Interviewer: A tryptophan in a short helix stands out at this site on a bacterial Rieske domain-containing protein, and the binder is a nanobody.

The target sequence is MFPNVLFEPPQTFKIGYPDEFSPNSVDIRFKKEFNAWIVRDDESIFALSTVCTHLGCTPNWLATDSKFKCPCHGSGFRMTGVNFEGPAPRPLERFKIAIAEDGQILVDKTKSYKWEKGEWENKDSFLTV

The starting nanobody is DVQLVESGGGLVQPGGSLRLSCAASGDIFGILFMGWYRQAPGKQRELVATINIKGRTLYADSVKGRFTISRDNAKNTVYLQMNSLRPEDTAVYYCNAEQAVDDDSDYIYWGQGTLVTVSS

In silico complex, binder last:
């Protein structure tokens, strides 16, 4: 309705094809522009929000330690997004993820999925590979 | 407002057991999940166990197989059964809970903590 004079990053974006993502890896290419990490485990790909569940700071992926570590108050999250240390009270949120018509993976940040509400079981919160 | 009251802490020998309880009271409509965290002196708070609204559980690796989280929704109470206790389990144990207010707002509540000491 009103004109938007502030920059807003796109809420949906394509990240490439599923075979571009190595098993058991975290892809950080989309952190700066889209506030998302792309994680692939053995059987799935999912998109994690980079917003710490404590007070909204941005954790860093520490590949050597296989963890996300928030610099603000020391919250730690596993590659899965599950919090394990520090003040964060719950896991990171996931974004909607799907295959677009051209075969690329599409991430939609307008939909988020909270583990604590049982929403990680929703098929839209992950891609089976 | 929601109040969380933990109980069941105390002094126990290594190898012993304790059962912690956390009861939610007050305006308790919409409580989604409850969990247990712990903090030892000079350490960061760490997740111990949490249970989501559908009953799925997560455990810290250090307590898996020894601790069991459960929830009684009728009483809005979460329990932590702690078996095979070790001195490194010594900490203040905190309960937390999330209350959904609407699709965009959640409130997180923490209890005051209950001390567990495992010492011979």
């Amino acid at each position: 309705m009103f004109p938007n004079v502030l920059f807003e990053p796109p809420q949906t974006f394509k990240i490439g094809y599923p075979d571009e993502f190595s098993p058991n890896s975290v892809d950080i290419r989309f952190k700066k522009e889209f506030n998302a990490w792309i994680v692939r485990d053995d059987e799935s790909i999912f998109a994690l929000s980079t917003v710490c569940t404590h007070l909204g700071c941005t954790p860093n992926w520490l590949a050597t330690d296989s963890k996300f570590k928030c610099p603000c108050h020391g919250s730690g999250f596993r590659m899965t997004g599950v919090n394990f240390e520090g003040p964060a009270p719950r896991p990171l949120e996931r974004f909607k993820i799907a295959i677009a018509e051209d075969g690329q993976i599409l991430v939609d940040k307008t939909k988020s999925y909270k583990w604590e509400k049982g929403e990680w079981e929703n098929k839209d919160s992950f891609l089976t590979v | 407002d929601v109040q969380l009251v933990e109980s069941g802490g105390g002094l126990v020998q290594p190898g012993g057991s304790l059962r912690l309880s956390c009861a939610a009271s007050g305006d308790i409509f919409g409580i989604l999940f409850m969990g247990w965290y712990r903090q030892a002196p000079g350490k960061q708070r760490e997740l111990v166990a949490t249970i989501n609204i559908k009953g799925r559980t997560l455990y810290a690796d250090s307590v898996k197989g020894r601790f069991t989280i459960s929830r009684d929704n009728a009483k809005n109470t979460v329990y932590l059964q702690m078996n095979s206790l070790r001195p490194e389990d010594t900490a203040v144990y905190y309960c937390n809970a999330e209350q959904a207010v609407d699709d965009d707002s959640d409130y997180i509540y923490w209890g005051q903590g209950t001390l567990v000491t495992v010492s011979s």

How do they meet?

Designer: The nanobody's CDR2 lies against that tryptophan, the target's Trp115. CDR1 and CDR3 reach the charged residues nearby, while the framework meets the target loop from Phe84 to Pro89. Numbering is sequential along each chain, with no antibody scheme. Every structure and outcome here is a computed prediction, with no binding measured.

Interviewer: Each round mutates the parent, the best nanobody so far. Up, down or flat: how does N52Y+T57L+I108M affect binding?

Designer: Far down, in the prediction. The parent's Asn52 hydrogen-bonds to the backbone of the target's Trp115, Thr57 grazes that tryptophan, and Ile108 rests on the target's Pro89. The variant has no reliable placement. Tyrosine may spoil the hydrogen bond, but the mutations cannot be separated.

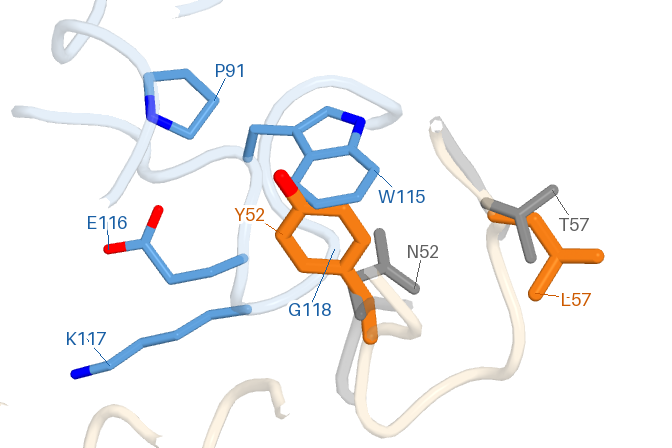
N52Y and T57L overlaid on the parent's pose near the target's Trp115 and Glu116, with old side chains gray, new ones orange and target residues blue. Dashes in these pictures mark polar contacts in a single prediction; the text follows the consensus of the predictions, so the two can differ.

Interviewer: Does K54R make it stick better?

Designer: No, predicted binding is much worse. Lys54 in CDR2 lies against the target's Gly118, and with arginine the complex becomes uncertain. The charge is unchanged, so the broader tip may be at fault, though the contacts do not explain it.

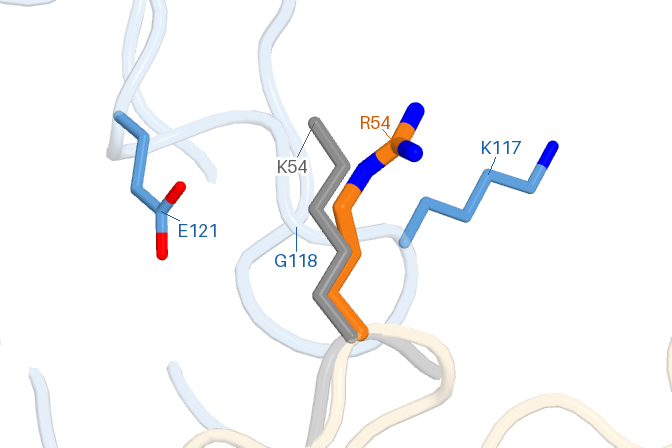
K54R beside the target's Lys117, Gly118 and Glu121.

Interviewer: Is F33A a weaker or stronger partner?

Designer: Much stronger, the prediction suggests. Phe33 in CDR1 presses against the target's Arg90 and Glu116. Alanine keeps only the Glu116 contact, and the neighbouring Leu32 now reaches that glutamate too. I infer that the ring crowds this charged patch. F33A becomes the parent.

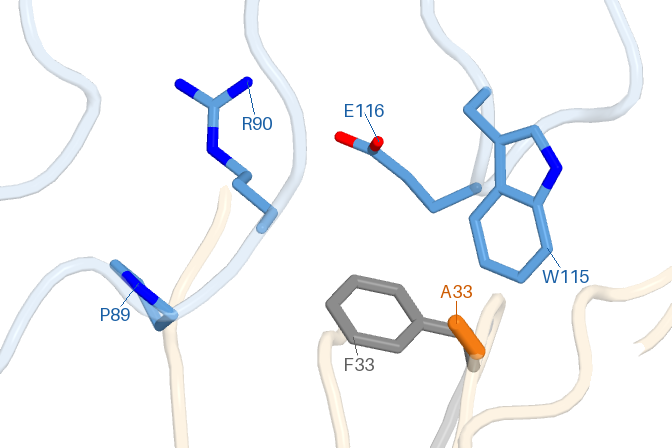
F33A with the target's Pro89, Arg90, Trp115 and Glu116.

Interviewer: What does A33H+E98D+I108F do to the strength of the complex?

Designer: It is predicted to weaken it greatly. The parent's Ala33 and CDR3's Glu98 touch the target's Glu116, and Ile108 touches Pro89. The variant finds no dependable pose. Histidine restores bulk at 33 and aspartate keeps an acid near an acid, either of which might hurt.

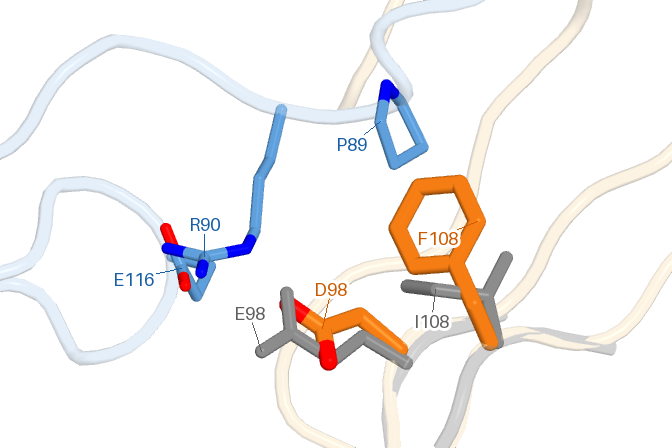
E98D and I108F overlaid on the parent's pose near the target's Pro89, Arg90 and Glu116.

Interviewer: Does L32M+N52P+R56K make a better binder?

Designer: No, a far worse one is expected. The parent's Leu32 contacts the target's Glu116 and Lys117, Asn52 bonds to Trp115, and Arg56 forms a salt bridge with Glu121. The new contacts are too uncertain to read. Proline cannot donate Asn52's hydrogen bond, making it one suspect.

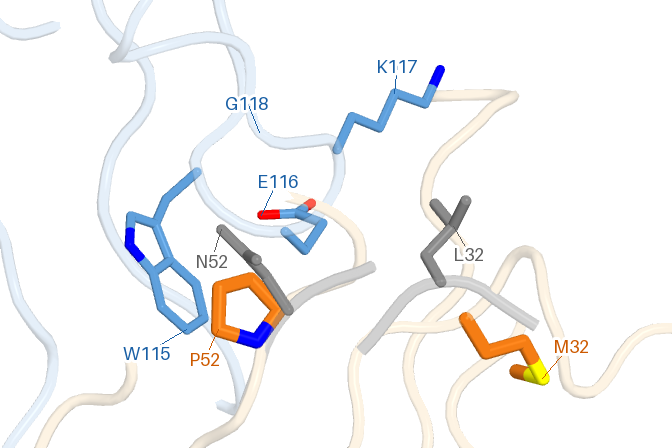
N52P and L32M overlaid on the parent's pose near the target's Trp115, Glu116 and Lys117.

Interviewer: Up, down or flat for N52D+E98F+D106L?

Designer: Sharply down, as modelled, with no trustworthy docking. Leucine cannot make Asp106's salt bridge to the target's Lys114. Aspartate at 52 trades a hydrogen-bond donor for a negative charge near the target's Glu116, and phenylalanine at 98 adds bulk there. Any could contribute.

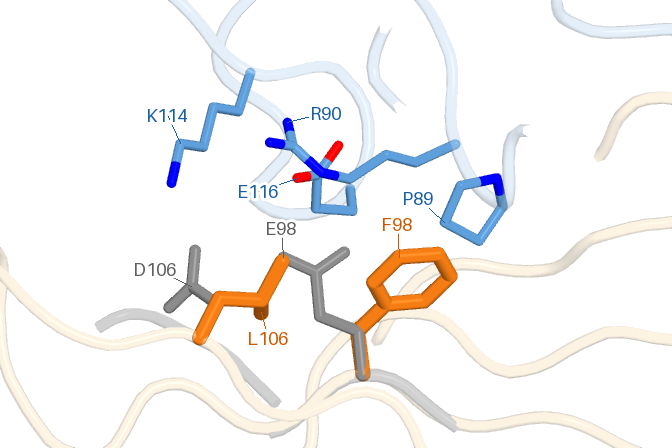
E98F and D106L overlaid on the parent's pose near the target's Arg90, Lys114 and Glu116.

Interviewer: Does E98I+Y107V+I108D help it stick?

Designer: Yes, predicted binding improves greatly. Glu98 sits against the like-charged Glu116 of the target, whereas Ile98 settles on Pro89. Asp108 keeps isoleucine's contact with that proline, and position 107 makes no lasting contact either way. The nanobody's Asp106 also gains a salt bridge to Arg90. Swapping repulsion for a nonpolar contact plausibly helps, but credit belongs to the set, which becomes the parent.

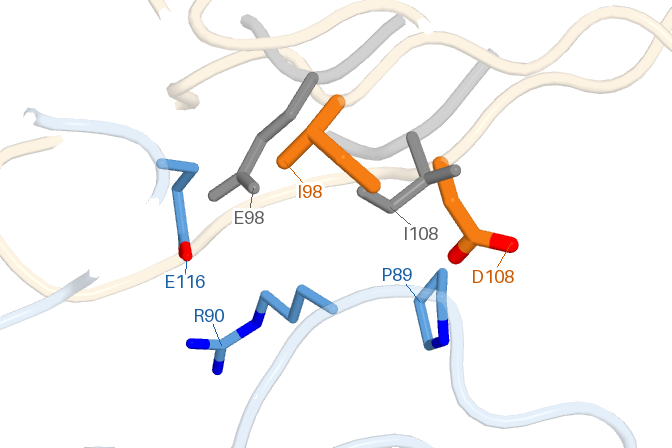
E98I and I108D beside the target's Pro89, Arg90 and Glu116.

Interviewer: Is L32F+R56N+D103Y weaker or stronger?

Designer: Weaker, it appears from the model. Phe32 keeps the target's Lys117 but loses Glu116. Asn56 touches Trp115 and replaces the Glu121 salt bridge with a hydrogen bond. Tyr103 gives up aspartate's faint contacts with Lys114 and Lys117, and the nanobody's Ile53 loses its backbone hydrogen bond to Glu116. The cost may be spread across these changes.

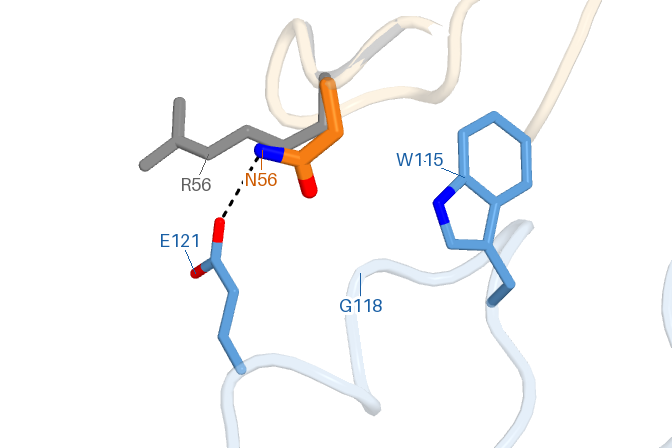
R56N with the target's Trp115, Gly118 and Glu121.

Interviewer: What does A33L+I53V+D106R do to the complex?

Designer: It weakens it severely in the prediction, leaving the pose unresolved. The parent's Asp106 bridges the target's Arg90 and Lys114, so arginine would probably be repelled. Leucine also enlarges position 33 beside Glu116, and valine trims Ile53, which leans on Lys117.

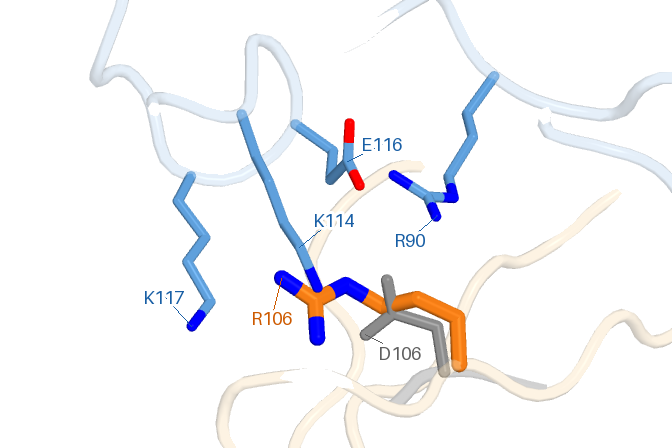
D106R overlaid on the parent's pose near the target's Arg90, Lys114 and Glu116.

Interviewer: Does L32F+I51V+D106G make a better binder?

Designer: No, a much worse one, as computed. Gly106 loses the salt bridges to the target's Arg90 and Lys114, and Phe32 again loses Glu116. Val51 skims Trp115 just as isoleucine does. The framework's Arg45 gains a hydrogen bond to the backbone of the target's Pro87, apparently too little to compensate.

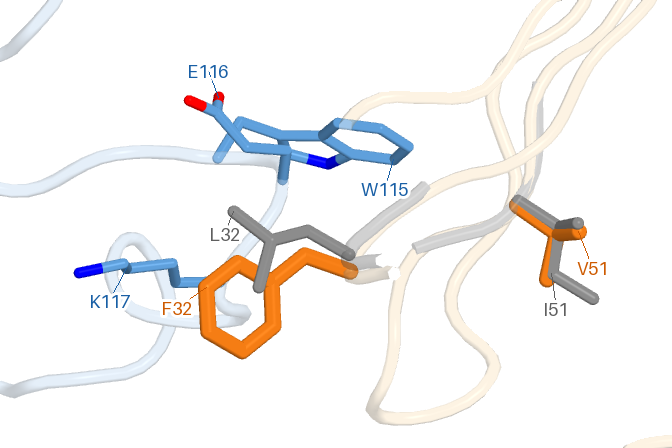
L32F and I51V near the target's Trp115, Glu116 and Lys117.

Interviewer: Up, down or flat for L32Y+K54Q+T57L?

Designer: Far down, by prediction. Each keeps its target partners: Tyr32 has Glu116 and Lys117, Gln54 has Gly118, and Leu57 brushes Trp115. But in CDR3, Ile98 leaves Pro89 and Asp106 loses its bridge to Arg90. That suggests a shift in the fit, which I cannot assign to one mutation.

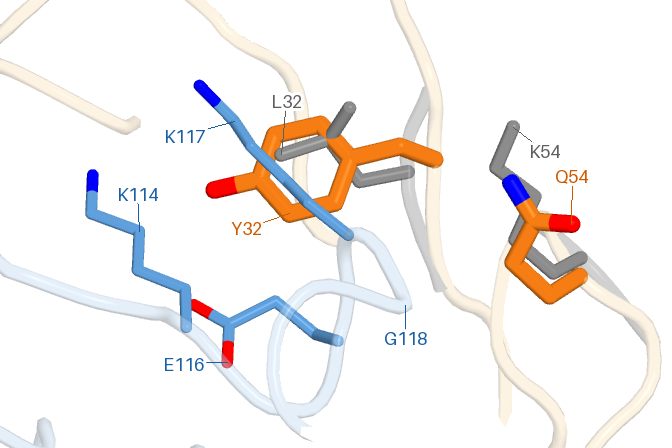
L32Y and K54Q near the target's Glu116, Lys117 and Gly118.

Interviewer: Does A33Y+I53W+L58W make it stick better?

Designer: No, expected binding falls steeply, and no convincing complex emerges. In the parent, Ala33 meets the target's Glu116, Ile53 meets Lys117, and Leu58 lies against Val82 and Trp115. Large rings probably overfill places already in close contact.

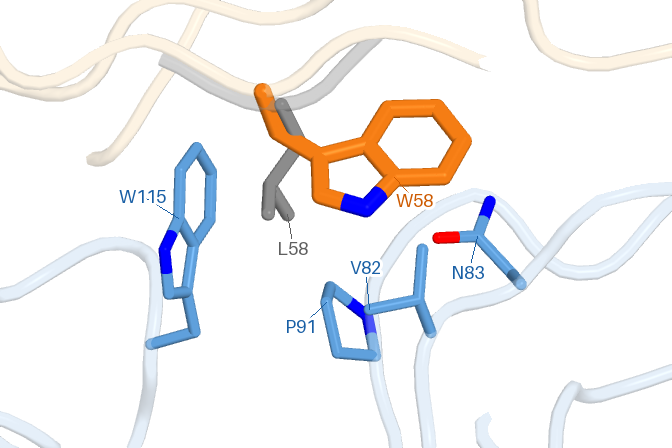
L58W overlaid on the parent's pose near the target's Val82, Pro91 and Trp115.

Interviewer: Is T50K+D104I+D106H a weaker or stronger partner?

Designer: Much weaker, it appears from the prediction, with the pose in doubt. Lysine puts a long, charged chain where compact Thr50 touches the target's Trp115. The other mutations remove acids: Asp104, which grazes the target's Lys114, and Asp106, which pairs with Lys114 and Arg90. Crowding and lost attraction are both plausible.

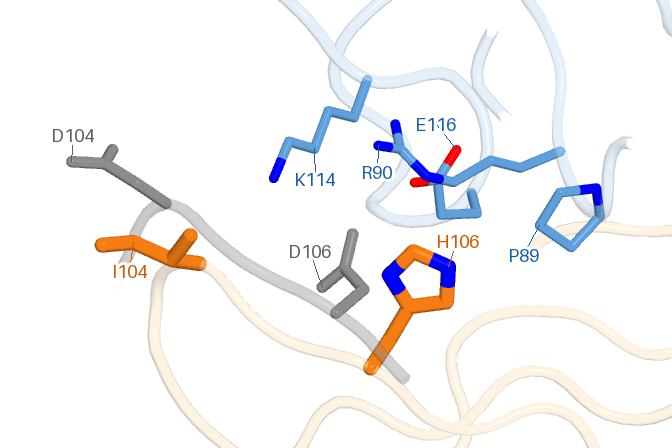
D106H and D104I near the target's Arg90, Lys114 and Glu116.

Interviewer: What does A33K do to the strength of the complex?

Designer: It greatly weakens the modelled complex, which no longer holds a clear pose. Ala33 touches the target's Glu116, so lysine looks attractive, but Arg90 is also near. Every larger residue tried here belongs to a poorer design, suggesting that space is the limit.

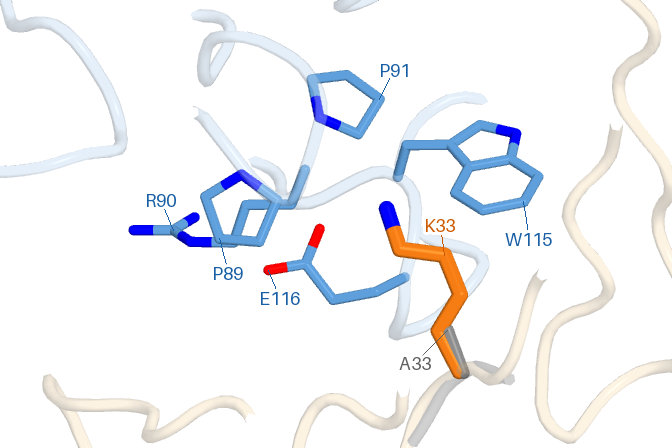
A33K overlaid on the parent's pose near the target's Arg90, Trp115 and Glu116.

Interviewer: Does R56Y+S105D+D106E make a better binder?

Designer: Yes, the prediction says it does. Glu106 keeps the bridges to the target's Arg90 and Lys114 and adds close contact with Lys114 and Glu116, despite the latter's like charge. Tyr56 rests on Glu121 without arginine's salt bridge. Asp105 loses serine's light touch on Lys114, while the nanobody's Asp104 gains a backbone hydrogen bond to that lysine. Glutamate's longer reach may help, though it is not isolated. This becomes the parent.

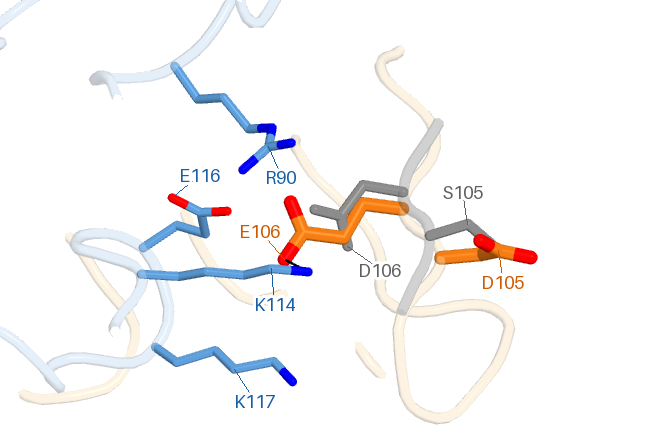
D106E and S105D near the target's Arg90, Lys114 and Glu116.

Interviewer: Up, down or flat for N52S?

Designer: Far down, as predicted. Ser52 still touches the target's Trp115 and Glu116 but loses the hydrogen bond to Trp115's backbone, presumably because it is too short. The nanobody's Tyr56 picks up Gly118 without rescuing it. This lone mutation is the clearest evidence for asparagine here.

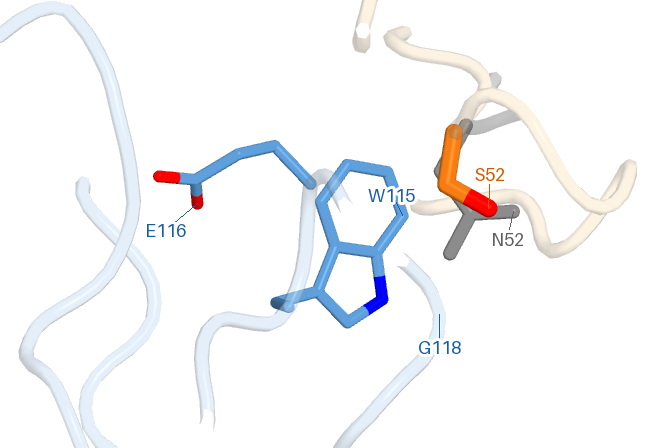
N52S beside the target's Trp115, Glu116 and Gly118.

Interviewer: Which design comes out best?

Designer: The one carrying F33A+R56Y+E98I+S105D+D106E+Y107V+I108D. It is predicted to bind far better than the start, with a confidently modelled interface.

Its sequence is DVQLVESGGGLVQPGGSLRLSCAASGDIFGILAMGWYRQAPGKQRELVATINIKGYTLYADSVKGRFTISRDNAKNTVYLQMNSLRPEDTAVYYCNAIQAVDDDDEVDYWGQGTLVTVSS

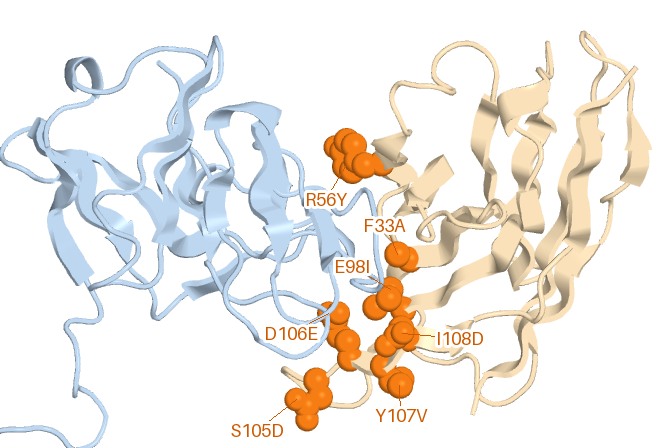
The whole final complex, with the target pale blue, the nanobody pale orange and side chains that differ from the start as orange spheres.

Interviewer: So what does this target want from a binder?

Designer: The predictions favor a tiny side chain at nanobody position 33, asparagine at 52 to bond with the target's Trp115 backbone, and an acid at 106 between Arg90 and Lys114. The best design has nonpolar Ile98 on the target's Pro89, Thr50 and Leu58 against Trp115, Leu32 and Ile53 against Lys117, and Lys54 on Gly118. Tyrosine can serve at 56, so a salt bridge to Glu121 seems optional.

The framework also carries the interface, though no round varies those contacts: the nanobody's Arg45 and Leu47 pair backbones with the target's Gly86 and Phe84, and Tyr37 and Trp110 meet Pro89.

The predictions argue against bulk at 33, replacing Asn52, arginine at 54, and losing the negative charge at 106. They also disfavor rings at 32, although that evidence, like the evidence at 106, comes only from combined mutations.